Engineer: The target is a DUF6664 domain-containing protein from Bacillota. Its site mixes exposed hydrophobic side chains with charged ones, so a binder must cover greasy surface without leaving buried charges unpaired. We start from a 69-residue minibinder.

Target: MDDSYCLLPERISEQFSEIDSDIVMDLAAASPEYTELKAQMEELKRQNLVIGALLEGKGELSFTAEEHEALKEFIRLYMRADNMEREHIYFRGHADGFAYLKKIGAFKTE

Starting binder: GMSPEELIRKLESDHFVRLLRAYKRETGSKNDVEAYRRLREADPETAARMARAFRAYPGPYQRLVDAAQ

A model of the two together, with the target as the first chain:
């Protein structure tokens, strides 16, 4: 390993998926709203197997009218959960940035 | 503003993120890269679909497959 060739932004990029996973775990542990959204999404998938097939990238799927309405509801719930995740990441970035600057002594008390 | 096609790619990517997290937990892998490598050995077809989904959607997992070489 030769860390002298790996810039700090590249190291963060290599591990960003772990940060994203942490956000989802934080929300699952702390947010009843997020947990309920995910539970509703799972129920829709259980009731409408074609939704799962869509998510797996399977092609040439046909939806009944009922399945189409279920998919629209699934997407609505998904977008709400996604917005919560995006908001959490945004605030986490600010908190981490401040903590980093404090740790390296970027702030003076004089 | 997300197009329907971009939304589907995001949904597919997030589906495989959940699969990877479950596998990471099941196997006790220390991180996502190790979990992906183990999945690729155990179930190459699923790992290939996962890699395709991650590469197709710009996000935190897009680079994971490259890092797992």
């Amino acid at each position: 390993m030769d860390d002298s060739y790996c810039l700090l932004p590249e190291r963060i990029s290599e591990q960003f998926s772990e940060i994203d996973s942490d956000i989802v775990m934080d929300l699952a542990a702390a947010s009843p709203e997020y947990t309920e959204l995910k539970a509703q999404m799972e129920e829709l998938k259980r009731q409408n197997l074609v939704i799962g097939a869509l998510l797996e990238g399977k092609g040439e799927l046909s939806f009944t009218a009922e399945e189409h309405e279920a998919l629209k509801e699934f997407i609505r719930l998904y977008m709400r959960a996604d917005n919560m995740e995006r908001e959490h990441i945004y605030f986490r970035g600010h908190a981490d940035g401040f903590a980093y600057l404090k740790k390296i002594g970027a702030f003076k008390t004089e | 503003g997300m197009s329907p096609e971009e939304l589907i790619r995001k949904l597919e990517s997030d589906h495989f993120v959940r699969l990877l997290r479950a596998y990471k937990r099941e196997t006790g892998s220390k991180n996502d890269v190790e979990a992906y490598r183990r999945l690729r050995e155990a179930d190459p077809e699923t790992a290939a679909r996962m890699a395709r989904a991650f590469r197709a959607y710009p996000g935190p997992y897009q680079r994971l497959v490259d890092a797992a070489q």

Analyst: Every structure and binding change here is a computational prediction, with no measurement behind it.

Engineer: The first round swaps binder K to L at position 10 and D to S at position 32. K10 contacts target Y78 and D82, while D32 hydrogen-bonds to target S17 near E18. Does this compromise recognition?

Analyst: Yes, predicted recognition suffers, so we keep the start. No reliable bound arrangement emerges. Losing the lysine's salt bridge may matter, but neither swap is isolated.

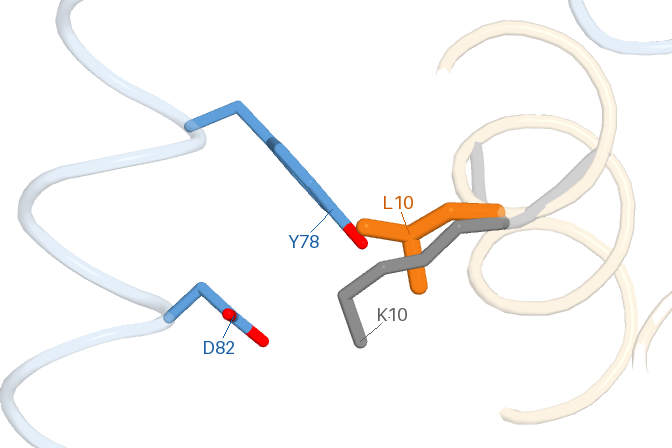
K to L at position 10, overlaid on the earlier pose by target Y78 and D82, with the old side chain gray, the new orange and target residues blue. Throughout, dashed lines are the polar contacts of just the one model drawn; the text follows the consensus of the predictions, so the two can differ.

Engineer: Take D to H at position 32 alone, beside target S17 and E18. Would it be worth keeping?

Analyst: Yes, predicted binding improves greatly, making this the best design so far. H32 rests against both residues and hydrogen-bonds to target E18 through side chain and backbone. It probably replaces repulsion between acids with a polar partnership.

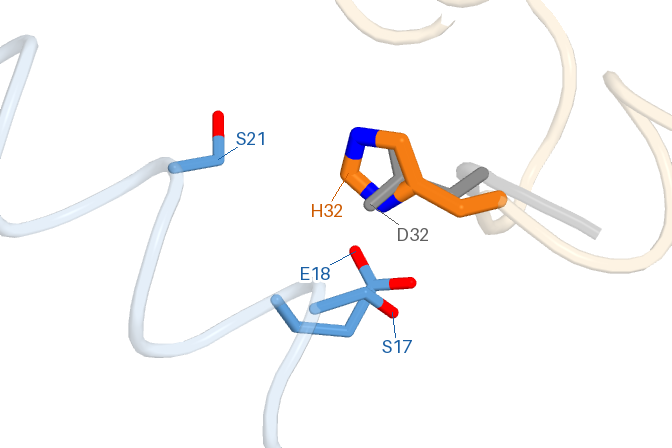
D to H at position 32, with target S17, E18 and S21.

Engineer: Next come E to L at position 12, F to Y at position 16 and R to N at position 63. The originals touch target L55, E56 and, faintly, S13, respectively. Is this deleterious?

Analyst: Yes, severely so in the prediction. The binder's placement is uncertain, so contacts cannot explain why.

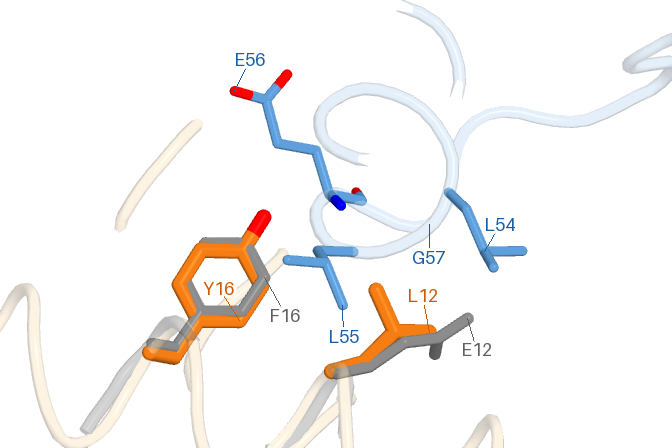
E to L at position 12 and F to Y at position 16, overlaid on the earlier pose by target L55 and E56.

Engineer: Could H to F at position 32, replacing the partner of target E18, weaken the interaction?

Analyst: Yes, it is expected to weaken it greatly. F32 keeps the packing and backbone bond, and reaches target S21, but its ring cannot supply histidine's hydrogen bond, which is the likely cost.

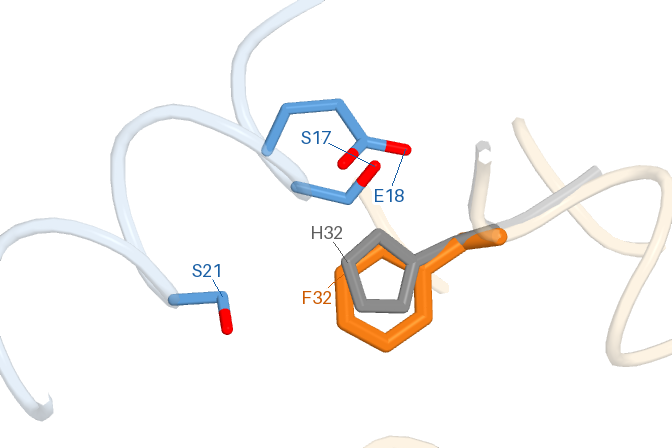
H to F at position 32, with target S17, E18 and S21.

Engineer: Say we combine F to H at position 16, H to L at position 32 and Y to D at position 57. The first two touch target E56 and S17/E18, while loop residue Y57 has no lasting partner. Gain, loss or no real change?

Analyst: A large predicted loss. L32 also lacks the side-chain bond to target E18, and binder K10 loses its salt bridge. Either could contribute.

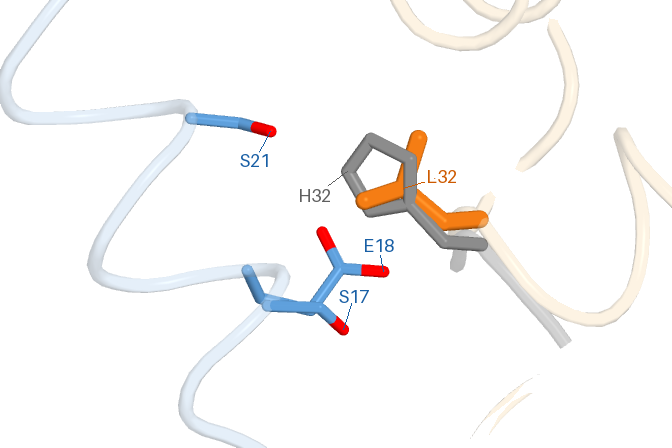
H to L at position 32, with target S17, E18 and S21.

Engineer: Consider L to F at position 11, E to Y at position 12 and R to Y at position 21. L11 lies against target I75 and Y78, E12 touches target L55, and R21 salt-bridges target D20. Does this impair binding?

Analyst: Yes, modelled binding is badly impaired. All three rings find contacts, but these may not repay trading the D20 salt bridge for a hydrogen bond.

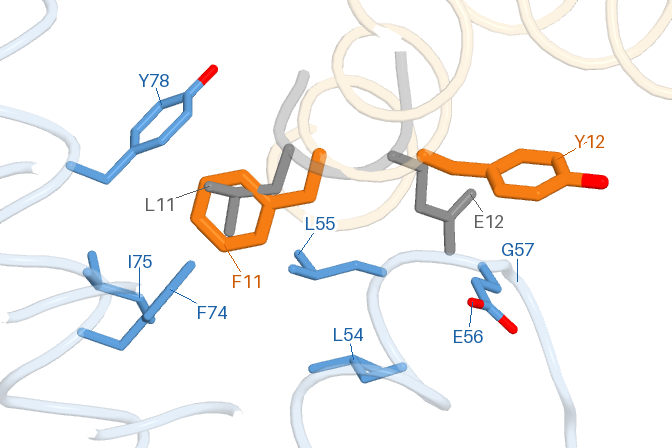
L to F at position 11 and E to Y at position 12, with target L55, G57, I75 and Y78.

Engineer: Now take K to Q at position 10, F to E at position 16 and Y to I at position 61. Their current target partners are Y78/D82, E56 and F16/S17/D20, respectively. Is recognition compromised?

Analyst: Yes, heavily in the prediction, with no dependable pose. Placing an acid near target E56 and removing polar contacts are possible causes.

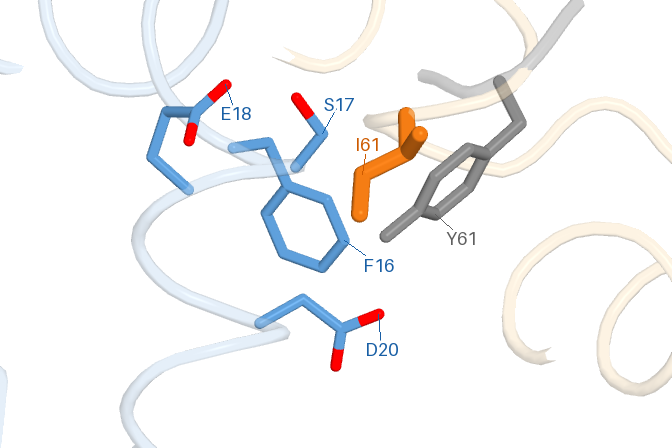
Y to I at position 61, overlaid on the earlier pose by target F16, S17 and D20.

Engineer: Suppose we adopt E to R at position 12 and F to Y at position 16, which touch target L55 and E56. Are they worth keeping?

Analyst: Yes, computed binding improves, and both join H32 in the best design so far. R12 hydrogen-bonds to the target backbone at L54, and Y16 does so at E56. Backbone oxygens accept such donors readily, so either may help.

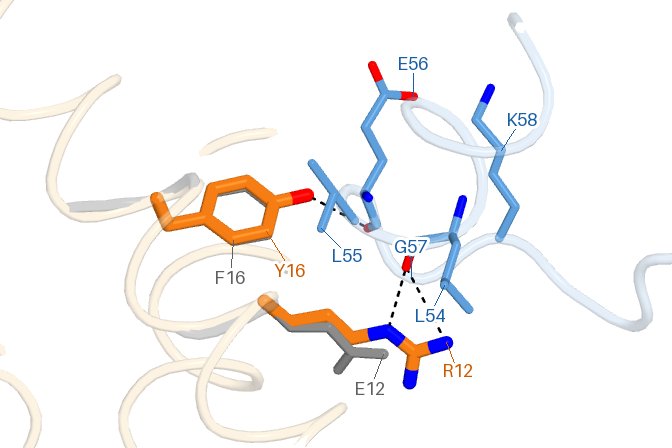
E to R at position 12 and F to Y at position 16, with target L54 through K58.

Engineer: What about L to V at position 11, against target I75 and Y78, with R to P at position 12, bonded to target L54? Is that deleterious?

Analyst: Yes, predicted binding falls steeply. V11 no longer reaches target I75, and P12 only grazes target L55. Proline may also distort the first helix, as binder L7 and I8 lose their original partners.

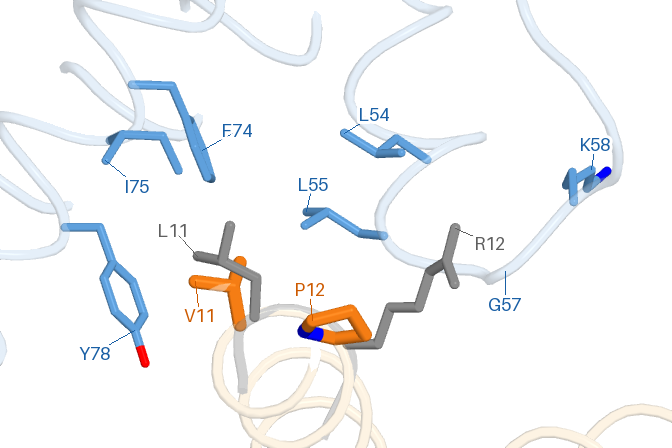
L to V at position 11 and R to P at position 12, with target L54, L55, I75 and Y78.

Engineer: Next are Y to F at position 16, R to D at position 18 and L to V at position 64. Y16 bonds to target E56, R18 pairs with target E42 near K38 and K45, and L64 brushes target S17. Could these weaken the interaction?

Analyst: Unlikely; they are predicted to strengthen it, and all enter the best design so far. D18 salt-bridges target K38, plausibly turning repulsion into attraction, though its contribution isn't isolated. Binder F16 keeps its packing without the hydrogen bond, and V64 remains peripheral.

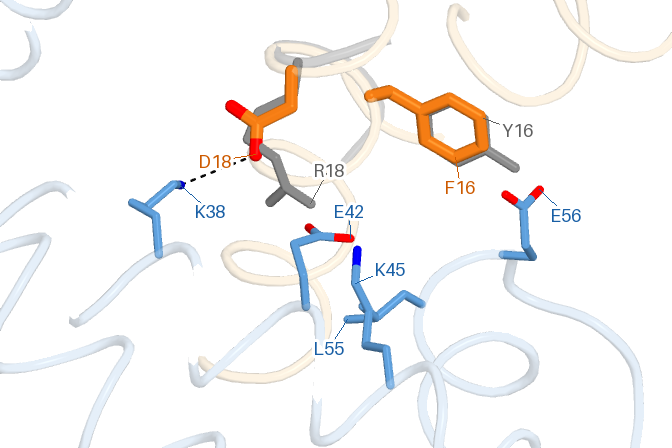
R to D at position 18 and Y to F at position 16, with target K38, E42, K45 and E56.

Engineer: Say we introduce Y to H at position 61 and R to L at position 63. Y61 hydrogen-bonds to target S17, D20 and S21, and R63 to the backbone of target S13. Gain, loss or no real change?

Analyst: A predicted loss. Both replacements touch the target but make none of those bonds, suggesting that packing alone serves this polar patch less well.

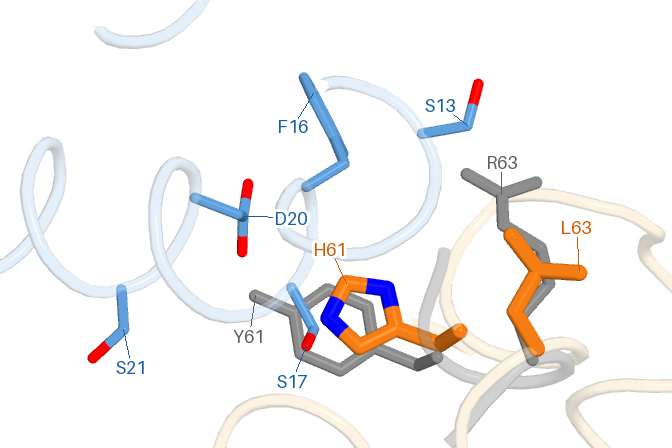
Y to H at position 61 and R to L at position 63, with target S13, S17, D20 and S21.

Engineer: Do R to F at position 12 and R to N at position 63 impair binding? Those arginines bond to the target backbone at L54 and S13.

Analyst: Yes, computed binding drops sharply. F12 still meets target L55 and N63 skims target S13, but both bonds vanish. Phenylalanine has no side-chain donor, and asparagine is probably too short.

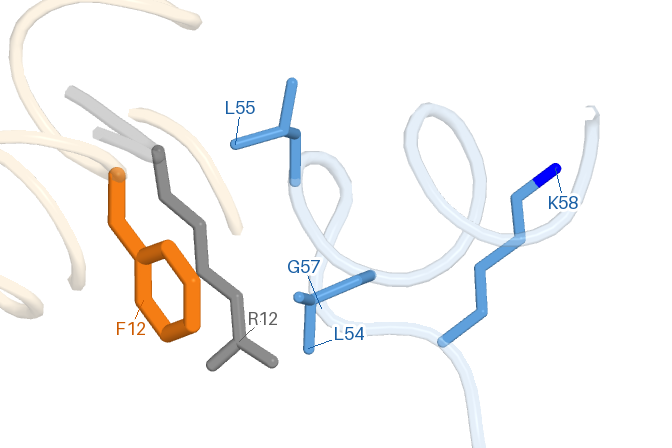
R to F at position 12, with target L54, L55 and G57.

Engineer: Take K to R at position 10, L to S at position 11 and P to I at position 60. Their target partners are Y78/D82, I75/Y78 and F16/S17, respectively. Does this compromise recognition?

Analyst: Yes, predicted recognition is much poorer. R10 retains the salt bridge and I60 still packs, but S11 hardly reaches the hydrophobic patch. Losing leucine's bulk is a plausible cause.

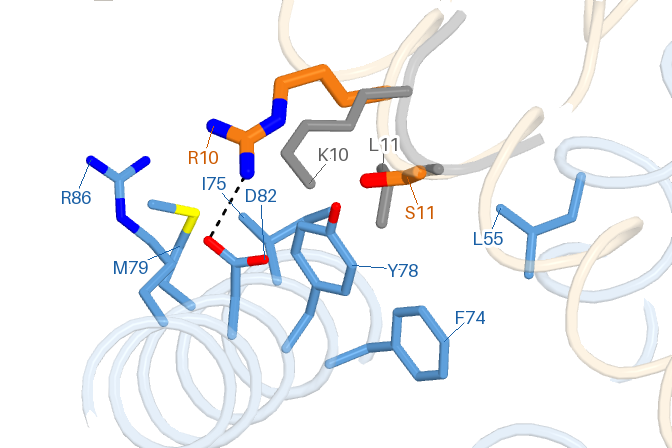
K to R at position 10 and L to S at position 11, with target I75, Y78 and D82.

Engineer: Would D to L at position 14 and R to E at position 63 be worth adopting? D14 hydrogen-bonds to target Y78 near acidic D82, and R63 bonds to target S13.

Analyst: No, modelled binding declines greatly. L14 lies against target Y78 and D82, but E63 disengages, and Y78 loses its bonds to the binder's side chains at 10 and 14. Those losses may outweigh any relief of repulsion.

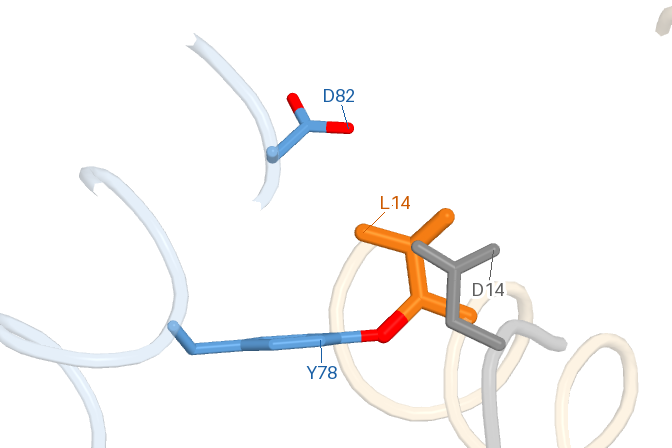
D to L at position 14, with target Y78 and D82.

Engineer: Is R to D at position 12 deleterious by itself? The arginine bonds to target L54 and covers L55 and G57.

Analyst: Yes, it is predicted to be deleterious. D12 keeps only the contact with target L55, and binder D18 loses its salt bridge. This single swap supports a preference for a long hydrogen-bond donor here.

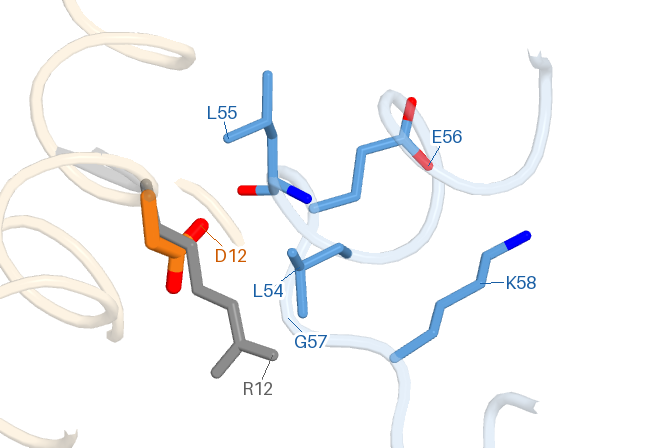
R to D at position 12, with target L54 through K58.

Engineer: Do H to L at position 15 and R to Q at position 21 impair binding? H15 contacts target L55 and E56, and R21 contacts target D20, S21 and V24.

Analyst: Yes, expected binding is far weaker. L15 touches only target L55, and Q21 only target S21. Giving up the hydrogen bond to E56 and the salt bridge to D20 probably contributes.

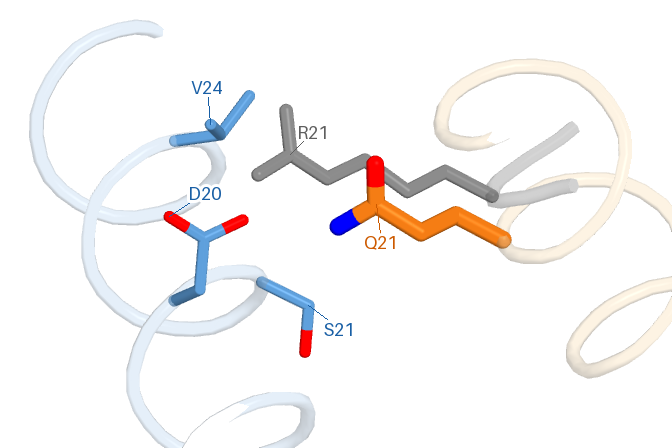
R to Q at position 21, with target D20, S21 and V24.

Engineer: Which variant ranks highest overall?

Analyst: The one from round ten, which differs from the start at R12, D18, H32 and V64. Its predicted binding is far better than the start's, and its interface is modelled with confidence.

Its sequence: GMSPEELIRKLRSDHFVDLLRAYKRETGSKNHVEAYRRLREADPETAARMARAFRAYPGPYQRVVDAAQ

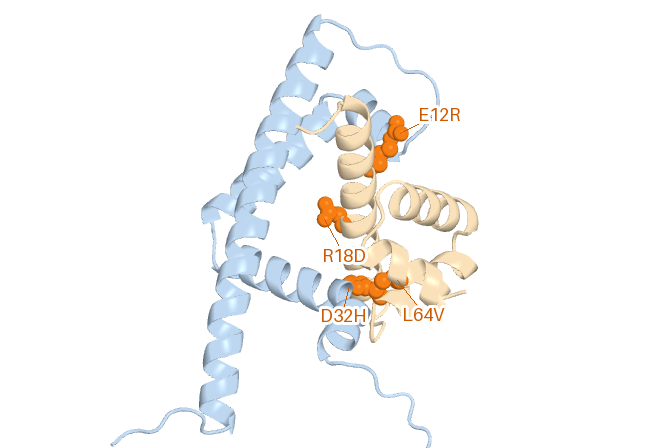
The whole complex, with the target pale blue, the binder pale orange and side chains that differ from the start as orange spheres.

Engineer: So what does this target want from a binder?

Analyst: The predictions favor histidine at binder position 32, packing against and hydrogen-bonding to target E18, and arginine at 12, reaching the backbone of target L54. Single swaps support both.

The other preferences are inferred from combined swaps. Leucine at 11 fits target I75 and Y78. Binder K10, D18 and R21 complement the charges of target D82, K38 and D20, respectively, while binder D14, H15, Y61 and R63 supply hydrogen bonds. Position 16 appears to accept phenylalanine or tyrosine.

The predictions disfavor acids at 12 or 32, small side chains at 11, proline at 12, and trading the polar contacts at 32 or 61 for purely hydrophobic bulk.